# Reading an antibody interface on a Glossina DUF4777 protein

How does an antibody accommodate positive charges, polar groups and aromatic rings on one small, largely helical surface? Charges need partners, buried polar groups need hydrogen bonds, and rings need close packing. This site on a DUF4777 domain-containing protein from Glossina presents all three problems.

Target sequence: MPVKVSKQIKDVVMRSLKELREPASYAVIVNHIADKTGIHPEVITMWTPRALNTFIQHGFVEKIEDKYQLAQSGRDAQASSDRS

Starting antibody Fv: VH: QVQLVESGGGVVQPGRSLRLSCAASGFSISEYSLHWVRQAPGKGLEWVALITLVRDKKYYSDSVKGRFTISRDNSKNTLYLQLKSLRPDDTAVYYCVGVKFNLEGPDIEHWGQGTLVTVSS VL: DIQMTQSPSSLSASIGDRVTITCRASRHIYKSLNWYQHKPGRAPKLLIYEISSLEAGVPSRFSGSGSGTDFTFTISSLQPEDFATYYCQQDNRTRWAFGGGTKVDIK

The predicted pose of the binder on its target:
């Protein structure tokens, strides 16, 4: 089922970004997932861009100069005064 | 029952301003990323703006950047679009779109029915 | 910016015909390709997401396929209620982009 694969990939991508603890390129993220999970690289590359895109569109993840990182806490988003 | 309702459209002269509202009922917009999409008469759909769920990051199409401002007020469960320096080619039906992040499956998407903005002298 | 080139811009078909619409992205958009139906006076309706997944309640005569940059939308047997304009839409980045639309007229 695409839904179950989509959830698994979303969970793994989020965990990978947390574990890497620094901005990471797409290739670094894919390799980290492959190393940690044993998921076939073709499956990772098929779904990871979509998961990253969804996270970016909702603001969970930022892309800066071809690297991805988790969005910072509310203090790092101080440009928005009505955040709360 | 989930619903998005746009309002604030009308007829205005070029150079004037309008503020569109999109009121949500049956759900909280605080769980959503929110878009505006418009359709000019006889033309296709055009994406206008996004305000993200996390940290209210704002993105705009090149056609409206610098003139339009997207915002939301979670306490009023309402999305806004401030339209400034209006031009005749801003004439369109404006739709609001809510997109809820869903970890367990595809995102959930809701559309309003639109509000008409006519810019003419 | 990712441009979406949709073809044809319009077509006429008879009830029961197979209808095919194509969409090309200016760069690779992975699975971030959706199809919408838009009828006059109504809000656009999501039919297909992630290339080929049907939205809930959408009849099985609608389908999507493709990969990377080239995508196809098919109505297997056109029905009277399918008179509408159809749009491809990419959501690969924070900025959505729609194709120019295909108006389907039923003879």
């Amino acid at each position: 089922m695409p839904v179950k694969v989509s959830k698994q990939i979303k969970d793994v991508v989020m965990r990978s970004l947390k574990e890497l603890r620094e901005p990471a390129s797409y290739a670094v993220i894919v390799n980290h997932i492959a190393d940690k999970t044993g998921i076939h690289p073709e499956v990772i590359t098929m779904w990871t861009p979509r998961a990253l895109n969804t996270f970016i569109q909702h603001g969970f993840v930022e892309k800066i100069e071809d690297k991805y990182q988790l969005a910072q806490s509310g203090r790092d988003a101080q440009a928005s005064s009505d955040r709360s | 029952q989930v619903q998005l309702v746009e309002s604030g459209g009308g007829v205005v002269q070029p150079g004037r301003s309008l503020r569109l509202s999109c009121a949500a009922s049956g759900f909280s917009i605080s769980e959503y990323s929110l878009h505006w999409v418009r359709q000019a008469p006889g033309k296709g759909l055009e994406w206008v703006a996004l305000i993200t769920l996390v940290r209210d990051k704002k993105y705009y199409s090149d056609s409206v950047k610098g003139r339009f401002t997207i915002s939301r007020d979670n306490s009023k469960n309402t999305l806004y679009l401030q339209l400034k320096s209006l031009r005749p080619d801003d004439t369109a039906v404006y739709y609001c779109v809510g997109v809820k992040f869903n970890l367990e499956g595809p995102d959930i998407e809701h559309w309003g029915q639109g509000t008409l903005v006519t810019v003419s002298s | 910016d990712i441009q979406m080139t949709q073809s044809p811009s319009s077509l006429s078909a008879s009830i029961g015909d197979r209808v095919t619409i194509t969409c090309r992205a200016s760069r690779h958009i992975y699975k971030s390709l959706n199809w919408y139906q838009h009828k006059p006076g109504r809000a656009p309706k999501l039919l297909i997401y992630e290339i080929s997944s049907l939205e809930a309640g959408v009849p099985s005569r609608f389908s999507g396929s493709g990969s990377g940059t080239d995508f196809t939308f098919t109505i297997s047997s056109l029905q009277p209620e399918d008179f509408a304009t159809y749009y491809c839409q990419q959501d690969n980045r924070t900025r959505w982009a729609f194709g120019g639309g295909t108006k389907v007229d039923i003879k």

Binder residues are marked HC (heavy chain) or LC (light chain), and unmarked residues belong to the target. Numbering runs sequentially along each chain. Each variant is compared with the incumbent, the best design so far. All structures and changes in binding are computed, and none has been checked by measurement.

## 1. HC 55, LC 32 and LC 91

HC Arg55 pairs with Glu62 and touches Ala71, while LC Ser32 grazes Arg50 and Asn53. LC Asp91 pairs with Arg50 and hydrogen-bonds through its backbone to Asn53 and Gln57. What follows from HC Arg55→Glu, LC Ser32→Ala and LC Asp91→Asn?

The combination is predicted to be very harmful, with no reliable binding pose. Placing an acid near Glu62 and removing one from Arg50 could both contribute.

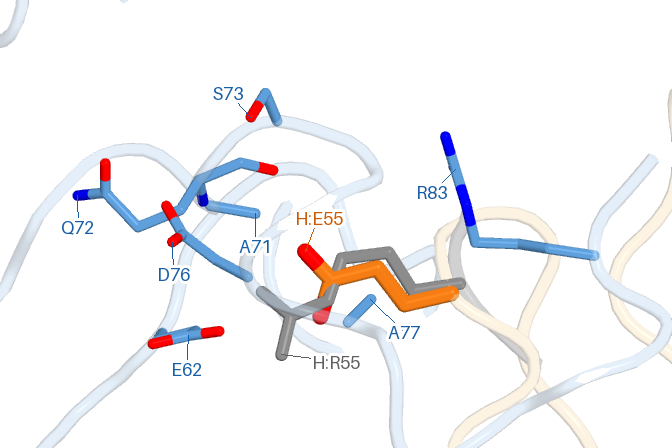
HC Arg55→Glu is overlaid on the incumbent's pose near Glu62 and Ala71, with the old side chain gray, the new one orange and target residues blue. These views use one predicted model apiece and draw its polar contacts as dashes; a bond that most other predictions lack is treated as absent in the text.

## 2. HC 33, LC 91 and LC 92

HC Ser33 hydrogen-bonds to His58 and the Gln57 backbone, LC Asp91 pairs with Arg50, and the LC Asn92 backbone bonds to Asn53. How do HC Ser33→Arg, LC Asp91→Ala and LC Asn92→Tyr fare?

They are expected to reduce affinity sharply, and the placement becomes uncertain. Crowding by arginine or tyrosine is plausible, as is the lost salt bridge.

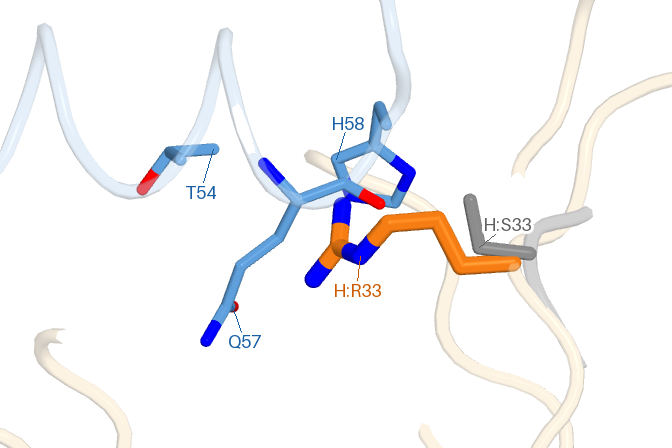
HC Ser33→Arg is overlaid on the incumbent's pose beside Gln57 and His58.

## 3. HC 52 and LC 50

HC Thr52 rests against His58 and Gly59, and LC Glu50 forms a salt bridge with Arg50. What do HC Thr52→Ile and LC Glu50→Asp do?

Modest as they look, together they are predicted to be very harmful. No dependable pose emerges. Isoleucine may fit poorly, or the shorter acid may fall short of Arg50.

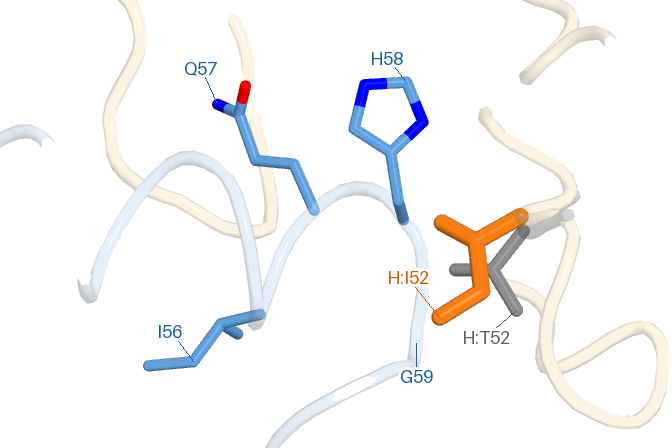
HC Thr52→Ile is overlaid on the incumbent's pose near His58 and Gly59.

## 4. HC 50, HC 107 and LC 32

HC Leu50 brushes Gln57, HC Asp107 packs against and hydrogen-bonds to His58, and LC Ser32 lies by Arg50 and Asn53. What about HC Leu50→His, HC Asp107→Ser and LC Ser32→Trp?

Expected affinity drops steeply, and the complex cannot be modelled with confidence. Serine may not reach His58, and tryptophan may crowd Arg50.

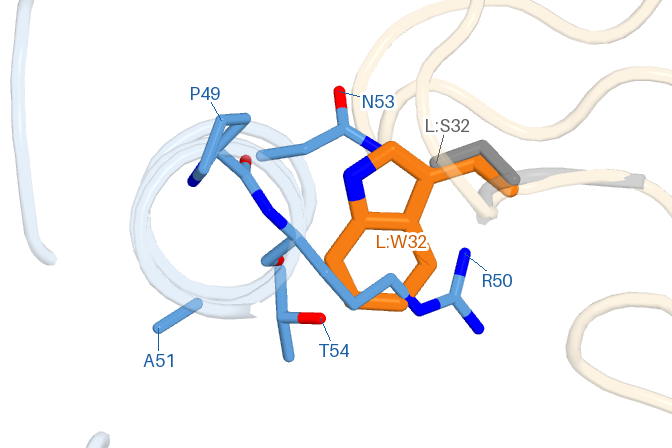
LC Ser32→Trp is overlaid on the incumbent's pose near Arg50 and Asn53.

## 5. HC 56 and LC 92

HC Asp56 has no lasting target contact, and LC Asn92 bonds to Asn53 through its backbone. Do HC Asp56→Met and LC Asn92→Ser matter?

The pair is predicted to be very harmful and yields no trustworthy pose. The contacts do not explain this, since serine can offer the same backbone bond.

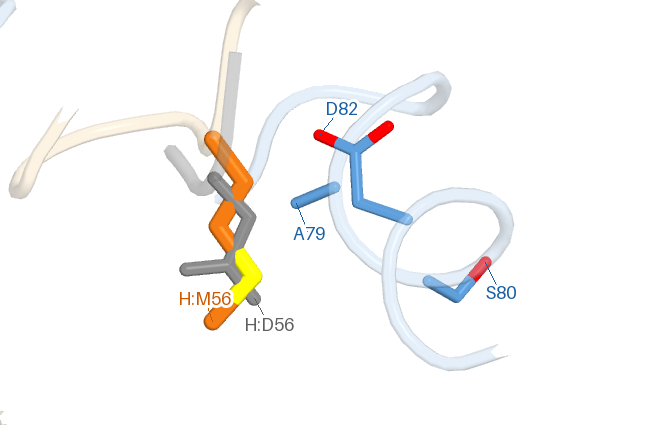
HC Asp56→Met is shown with Ala79, Ser80 and Asp82.

## 6. HC 56 and HC 101

HC Phe101 nestles among Thr54, Phe55, His58 and Phe60, whereas HC Asp56 lacks a steady partner. How do HC Asp56→Tyr and HC Phe101→His compare?

This variant is expected to reduce affinity greatly, leaving its orientation unresolved. Histidine is smaller and more polar than phenylalanine and probably suits this aromatic patch less well, though the tyrosine may share responsibility.

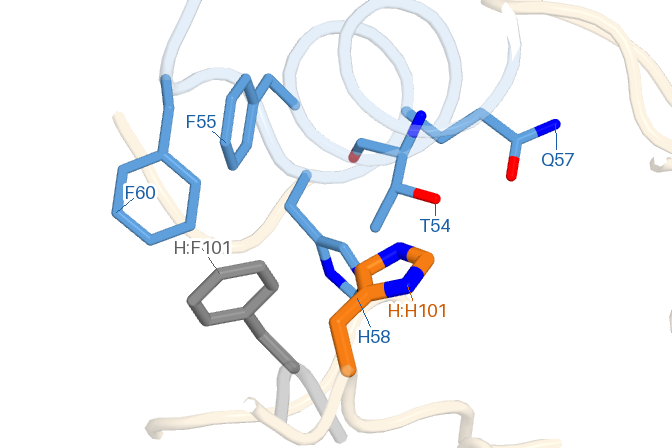
HC Phe101→His is overlaid on the incumbent's pose among Thr54, Phe55, His58 and Phe60.

## 7. HC 104 and HC 105

HC Glu104 lies against Lys7, and the HC Gly105 backbone bonds to Lys10. What comes of HC Glu104→Asp with HC Gly105→Ser?

The pair is predicted to be harmless but no real advance, so the incumbent stays. Both contacts persist, and HC Asp107 gains a salt bridge with Lys10. Keeping the charge and the backbone bond may explain the tolerance.

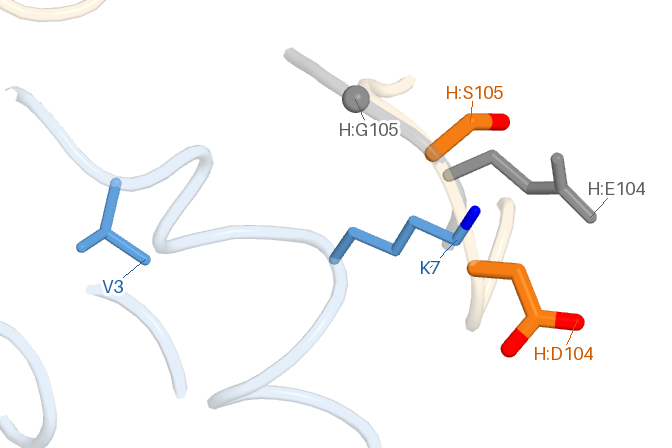
HC Glu104→Asp and HC Gly105→Ser are shown with Val3 and Lys7.

## 8. HC 55 and HC 101

HC Arg55 reaches Glu62 and Ala71, and HC Phe101 occupies the aromatic patch. Where do HC Arg55→Gln and HC Phe101→Glu lead?

A large loss of affinity is expected, with no convincing pose. Burying a carboxylate beside Phe55 and Phe60 would mean shedding its water for little return, a likely cause although it is not tested alone.

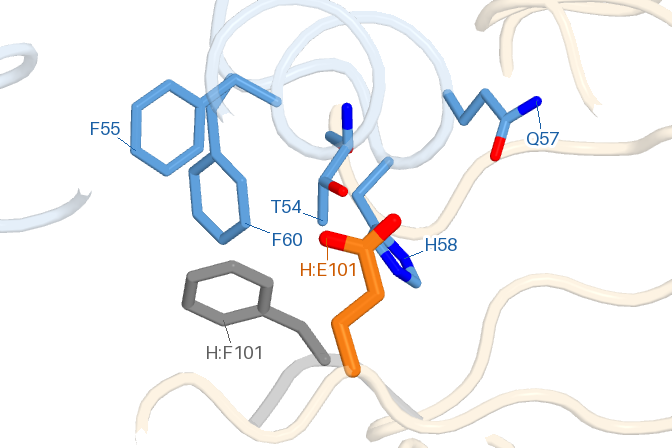
HC Phe101→Glu is overlaid on the incumbent's pose near Phe55, His58 and Phe60.

## 9. HC 33 and HC 56

HC Ser33 bonds to Gln57 and His58, while HC Asp56 holds no steady contact. What happens with HC Ser33→Gly and HC Asp56→Glu?

The prediction is very harmful, and the binder finds no clear position. Glycine lacks the hydroxyl that can engage His58. However, all three variants altering HC Asp56 fare badly, so it may have an indirect role.

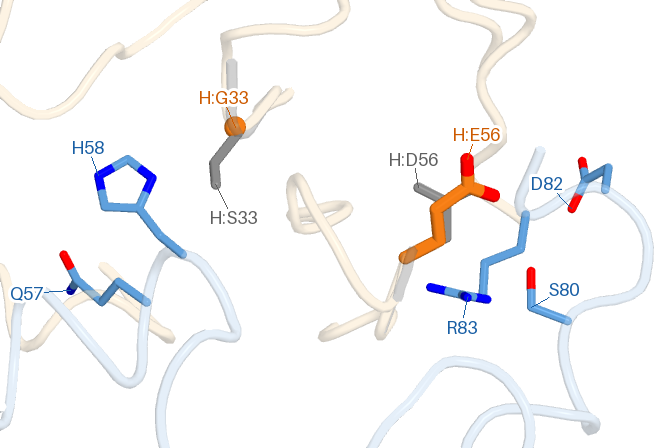
HC Ser33→Gly and HC Asp56→Glu are overlaid on the incumbent's pose with Gln57, His58 and Asp82.

## 10. HC 52 and HC 55

HC Thr52 touches His58 and Gly59, and HC Arg55 pairs with Glu62. What if the arginine shifts along the loop, through HC Thr52→Arg and HC Arg55→Gly?

Affinity is expected to fall far, and no pose is credible. Arginine may be too large for threonine's place, and glycine may loosen the loop.

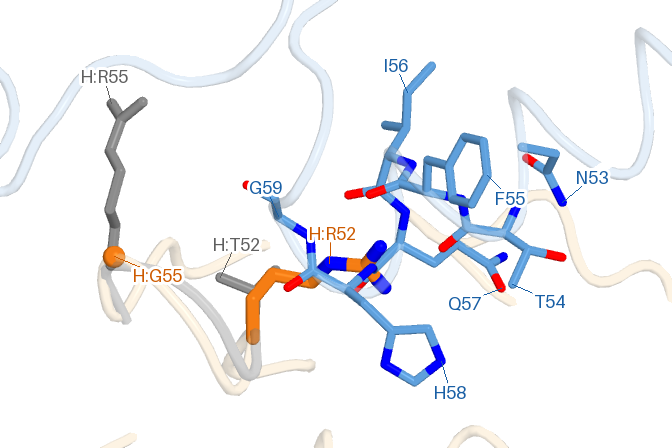
HC Thr52→Arg and HC Arg55→Gly are overlaid on the incumbent's pose near Gln57, His58 and Gly59.

## 11. HC 53 and HC 107

HC Leu53 contacts His58 and Phe60 and shares a backbone bond with His58, which HC Asp107 also hydrogen-bonds. How does the site respond to HC Leu53→Ala and HC Asp107→Leu?

These replacements are predicted to be very harmful, with the docking left in doubt. Probably His58 loses nonpolar cover and a polar partner at once.

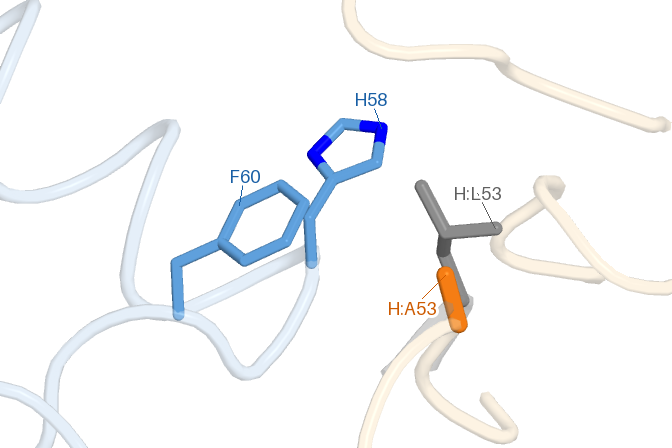
HC Leu53→Ala is shown beside His58 and Phe60.

## 12. HC 103 and HC 104

HC Leu103 leans on Lys10, and HC Glu104 on Lys7. What do HC Leu103→Ile and HC Glu104→Ala bring?

They are expected to enhance affinity, and the variant becomes the incumbent. HC Ile103 touches both Lys10 and Asp11, HC Ala104 only skims Lys7, and HC Val54 stops packing against His58. Isoleucine's branching may fit this helix better, though alanine could also contribute. An acid beside Lys7 appears dispensable.

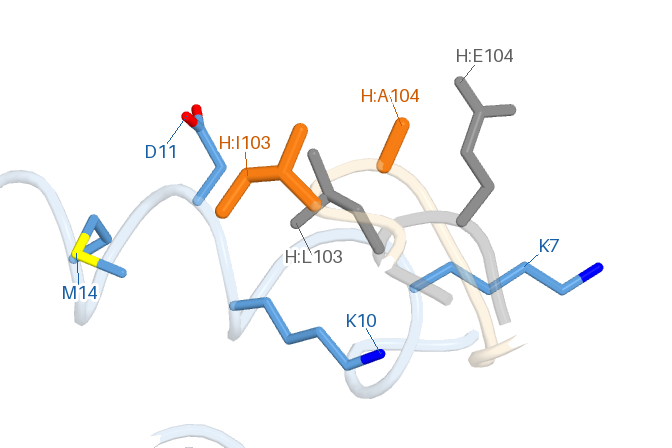
HC Leu103→Ile and HC Glu104→Ala are shown with Lys7, Lys10 and Asp11.

## 13. HC 55 and HC 103

In this incumbent, HC Arg55 rests on Gln72, and HC Ile103 on Lys10 and Asp11. What follows from HC Arg55→Ile and HC Ile103→Leu?

The variant is predicted to be very harmful and has no reliable pose. Leucine allowed a pose earlier, so suspicion falls more on the hydrophobic isoleucine in polar surroundings.

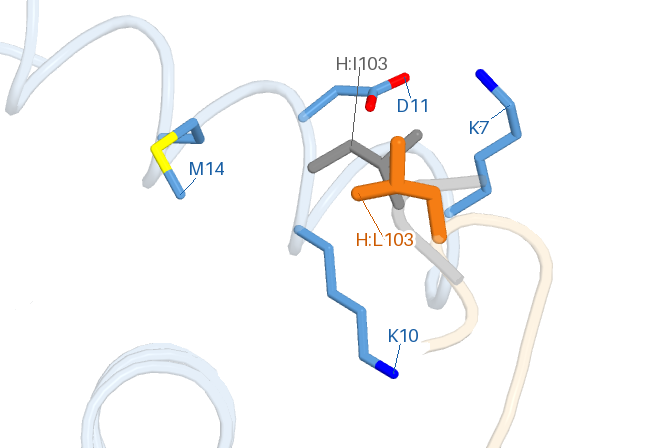
HC Ile103→Leu is shown near Lys10 and Asp11.

## 14. LC 30 and LC 31

LC Tyr30 touches Pro49, and LC Lys31 lies along Met46, Trp47 and Arg50. How do LC Tyr30→Asn and LC Lys31→Arg fare?

The pair is predicted to be helpful, and both enter the incumbent. LC Asn30 still meets Pro49, while LC Arg31 contacts only Trp47. Arginine's flat charged group can suit an aromatic neighbour, but the contacts offer no clear explanation for the gain.

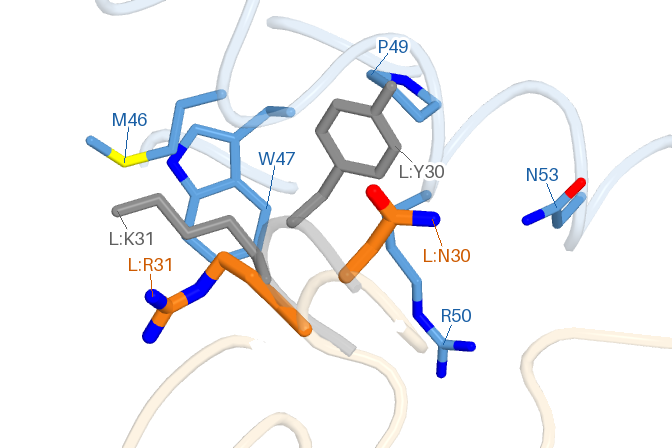
LC Tyr30→Asn and LC Lys31→Arg are shown with Met46, Trp47, Pro49 and Arg50.

## 15. HC 103 and LC 32

HC Ile103 covers Lys10 and Asp11, and LC Ser32 now hydrogen-bonds to Arg50. What about HC Ile103→His with LC Ser32→Asp?

Together they are expected to reduce affinity severely, and no firm pose is found. Histidine may pack poorly against the hydrocarbon stem of Lys10, but this variant alone cannot separate the two effects.

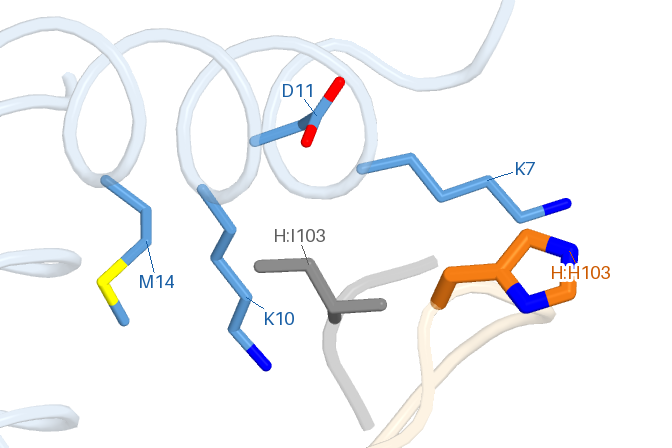
HC Ile103→His is overlaid on the incumbent's pose near Lys10 and Asp11.

## 16. HC 55, LC 32 and LC 93

Here HC Arg55 pairs with Glu62, LC Ser32 bonds to Arg50, and LC Arg93 grazes Gln57. What results from HC Arg55→Asn, LC Ser32→Asp and LC Arg93→Asp?

The trio is expected to enhance affinity and is carried forward. LC Asp32 packs and forms a salt bridge with Arg50 and hydrogen-bonds to Asn53. The LC Asp93 backbone bonds to Gln57, while HC Asn55 merely brushes Ala71, Gln72 and Ser73. Elsewhere, HC Ile103 reaches Lys7, LC Arg31 meets Pro2, and a bond to Asn53 passes from LC Asn92 to the LC Asp91 backbone.

Added negative charge near Arg50 plausibly helps, although no replacement is isolated. The Glu62 salt bridge appears optional, and HC His103 now looks the likelier problem in variant 15.

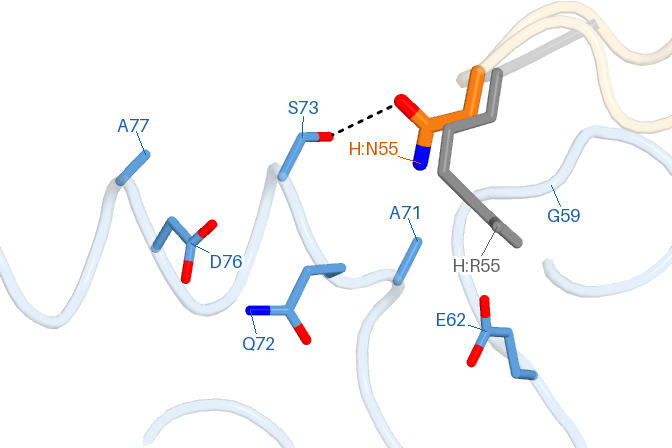
HC Arg55→Asn is shown with Glu62, Ala71, Gln72 and Ser73.

## 17. HC 54 and LC 94

HC Val54 shares a backbone bond with His58 and rests on Gly59 and Phe60, while LC Thr94 contacts Ile56 and Gln57. What do HC Val54→Asp and LC Thr94→Asn do?

They are predicted to be very harmful, so the incumbent stands. HC Asp54 retains valine's contacts and adds a hydrogen bond to Ser73, but LC Asn94 scarcely reaches its neighbours. LC Arg31 leaves Pro2, and LC Asp32 loses its packing against Arg50. Looser packing and a charge beside Phe60 probably outweigh the new bond.

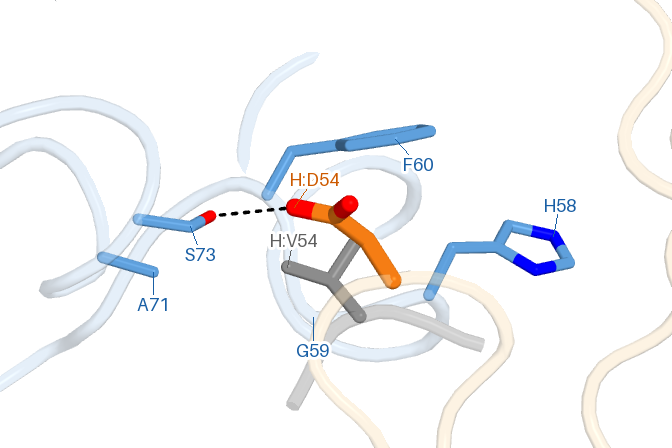
HC Val54→Asp is shown with His58, Gly59, Phe60 and Ser73.

## What the target asks of a binder

Variant 16 is the best overall, carrying HC Asn55, Ile103 and Ala104 with LC Asn30, Arg31, Asp32 and Asp93. Its predicted binding is far better than the starting design's, although the modelled interface is only moderately confident.

Final design: VH: QVQLVESGGGVVQPGRSLRLSCAASGFSISEYSLHWVRQAPGKGLEWVALITLVNDKKYYSDSVKGRFTISRDNSKNTLYLQLKSLRPDDTAVYYCVGVKFNIAGPDIEHWGQGTLVTVSS VL: DIQMTQSPSSLSASIGDRVTITCRASRHINRDLNWYQHKPGRAPKLLIYEISSLEAGVPSRFSGSGSGTDFTFTISSLQPEDFATYYCQQDNDTRWAFGGGTKVDIK

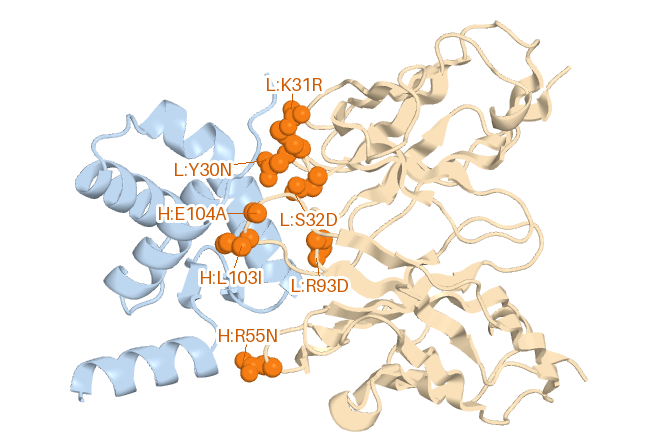
The final complex shows the target in pale blue, the binder in pale orange and side chains that differ from the start as orange spheres.

The predictions favor a snug enclosure around His58 and Phe60: aromatic HC Phe101, nonpolar HC Leu53, Val54 and Val99, compact HC Thr52, and hydrogen bonds from HC Ser33 and Asp107. Arg50 is best served by acids, here LC Asp32, Glu50 and Asp91. Gln57 takes hydrogen bonds from LC Trp96 and the backbones of LC Asp91 and Asp93, while LC Thr94 packs against it and Ile56. Lys10 suits aliphatic HC Ile103, with backbone bonds from HC Asn102 and Gly105.

The predictions argue against polar or charged replacements on the aromatic patch, extra bulk at HC 33 or HC 52, and shortening or neutralizing the acids that meet Arg50 and His58. Because every variant combines replacements, these preferences remain inferences from groups of changes.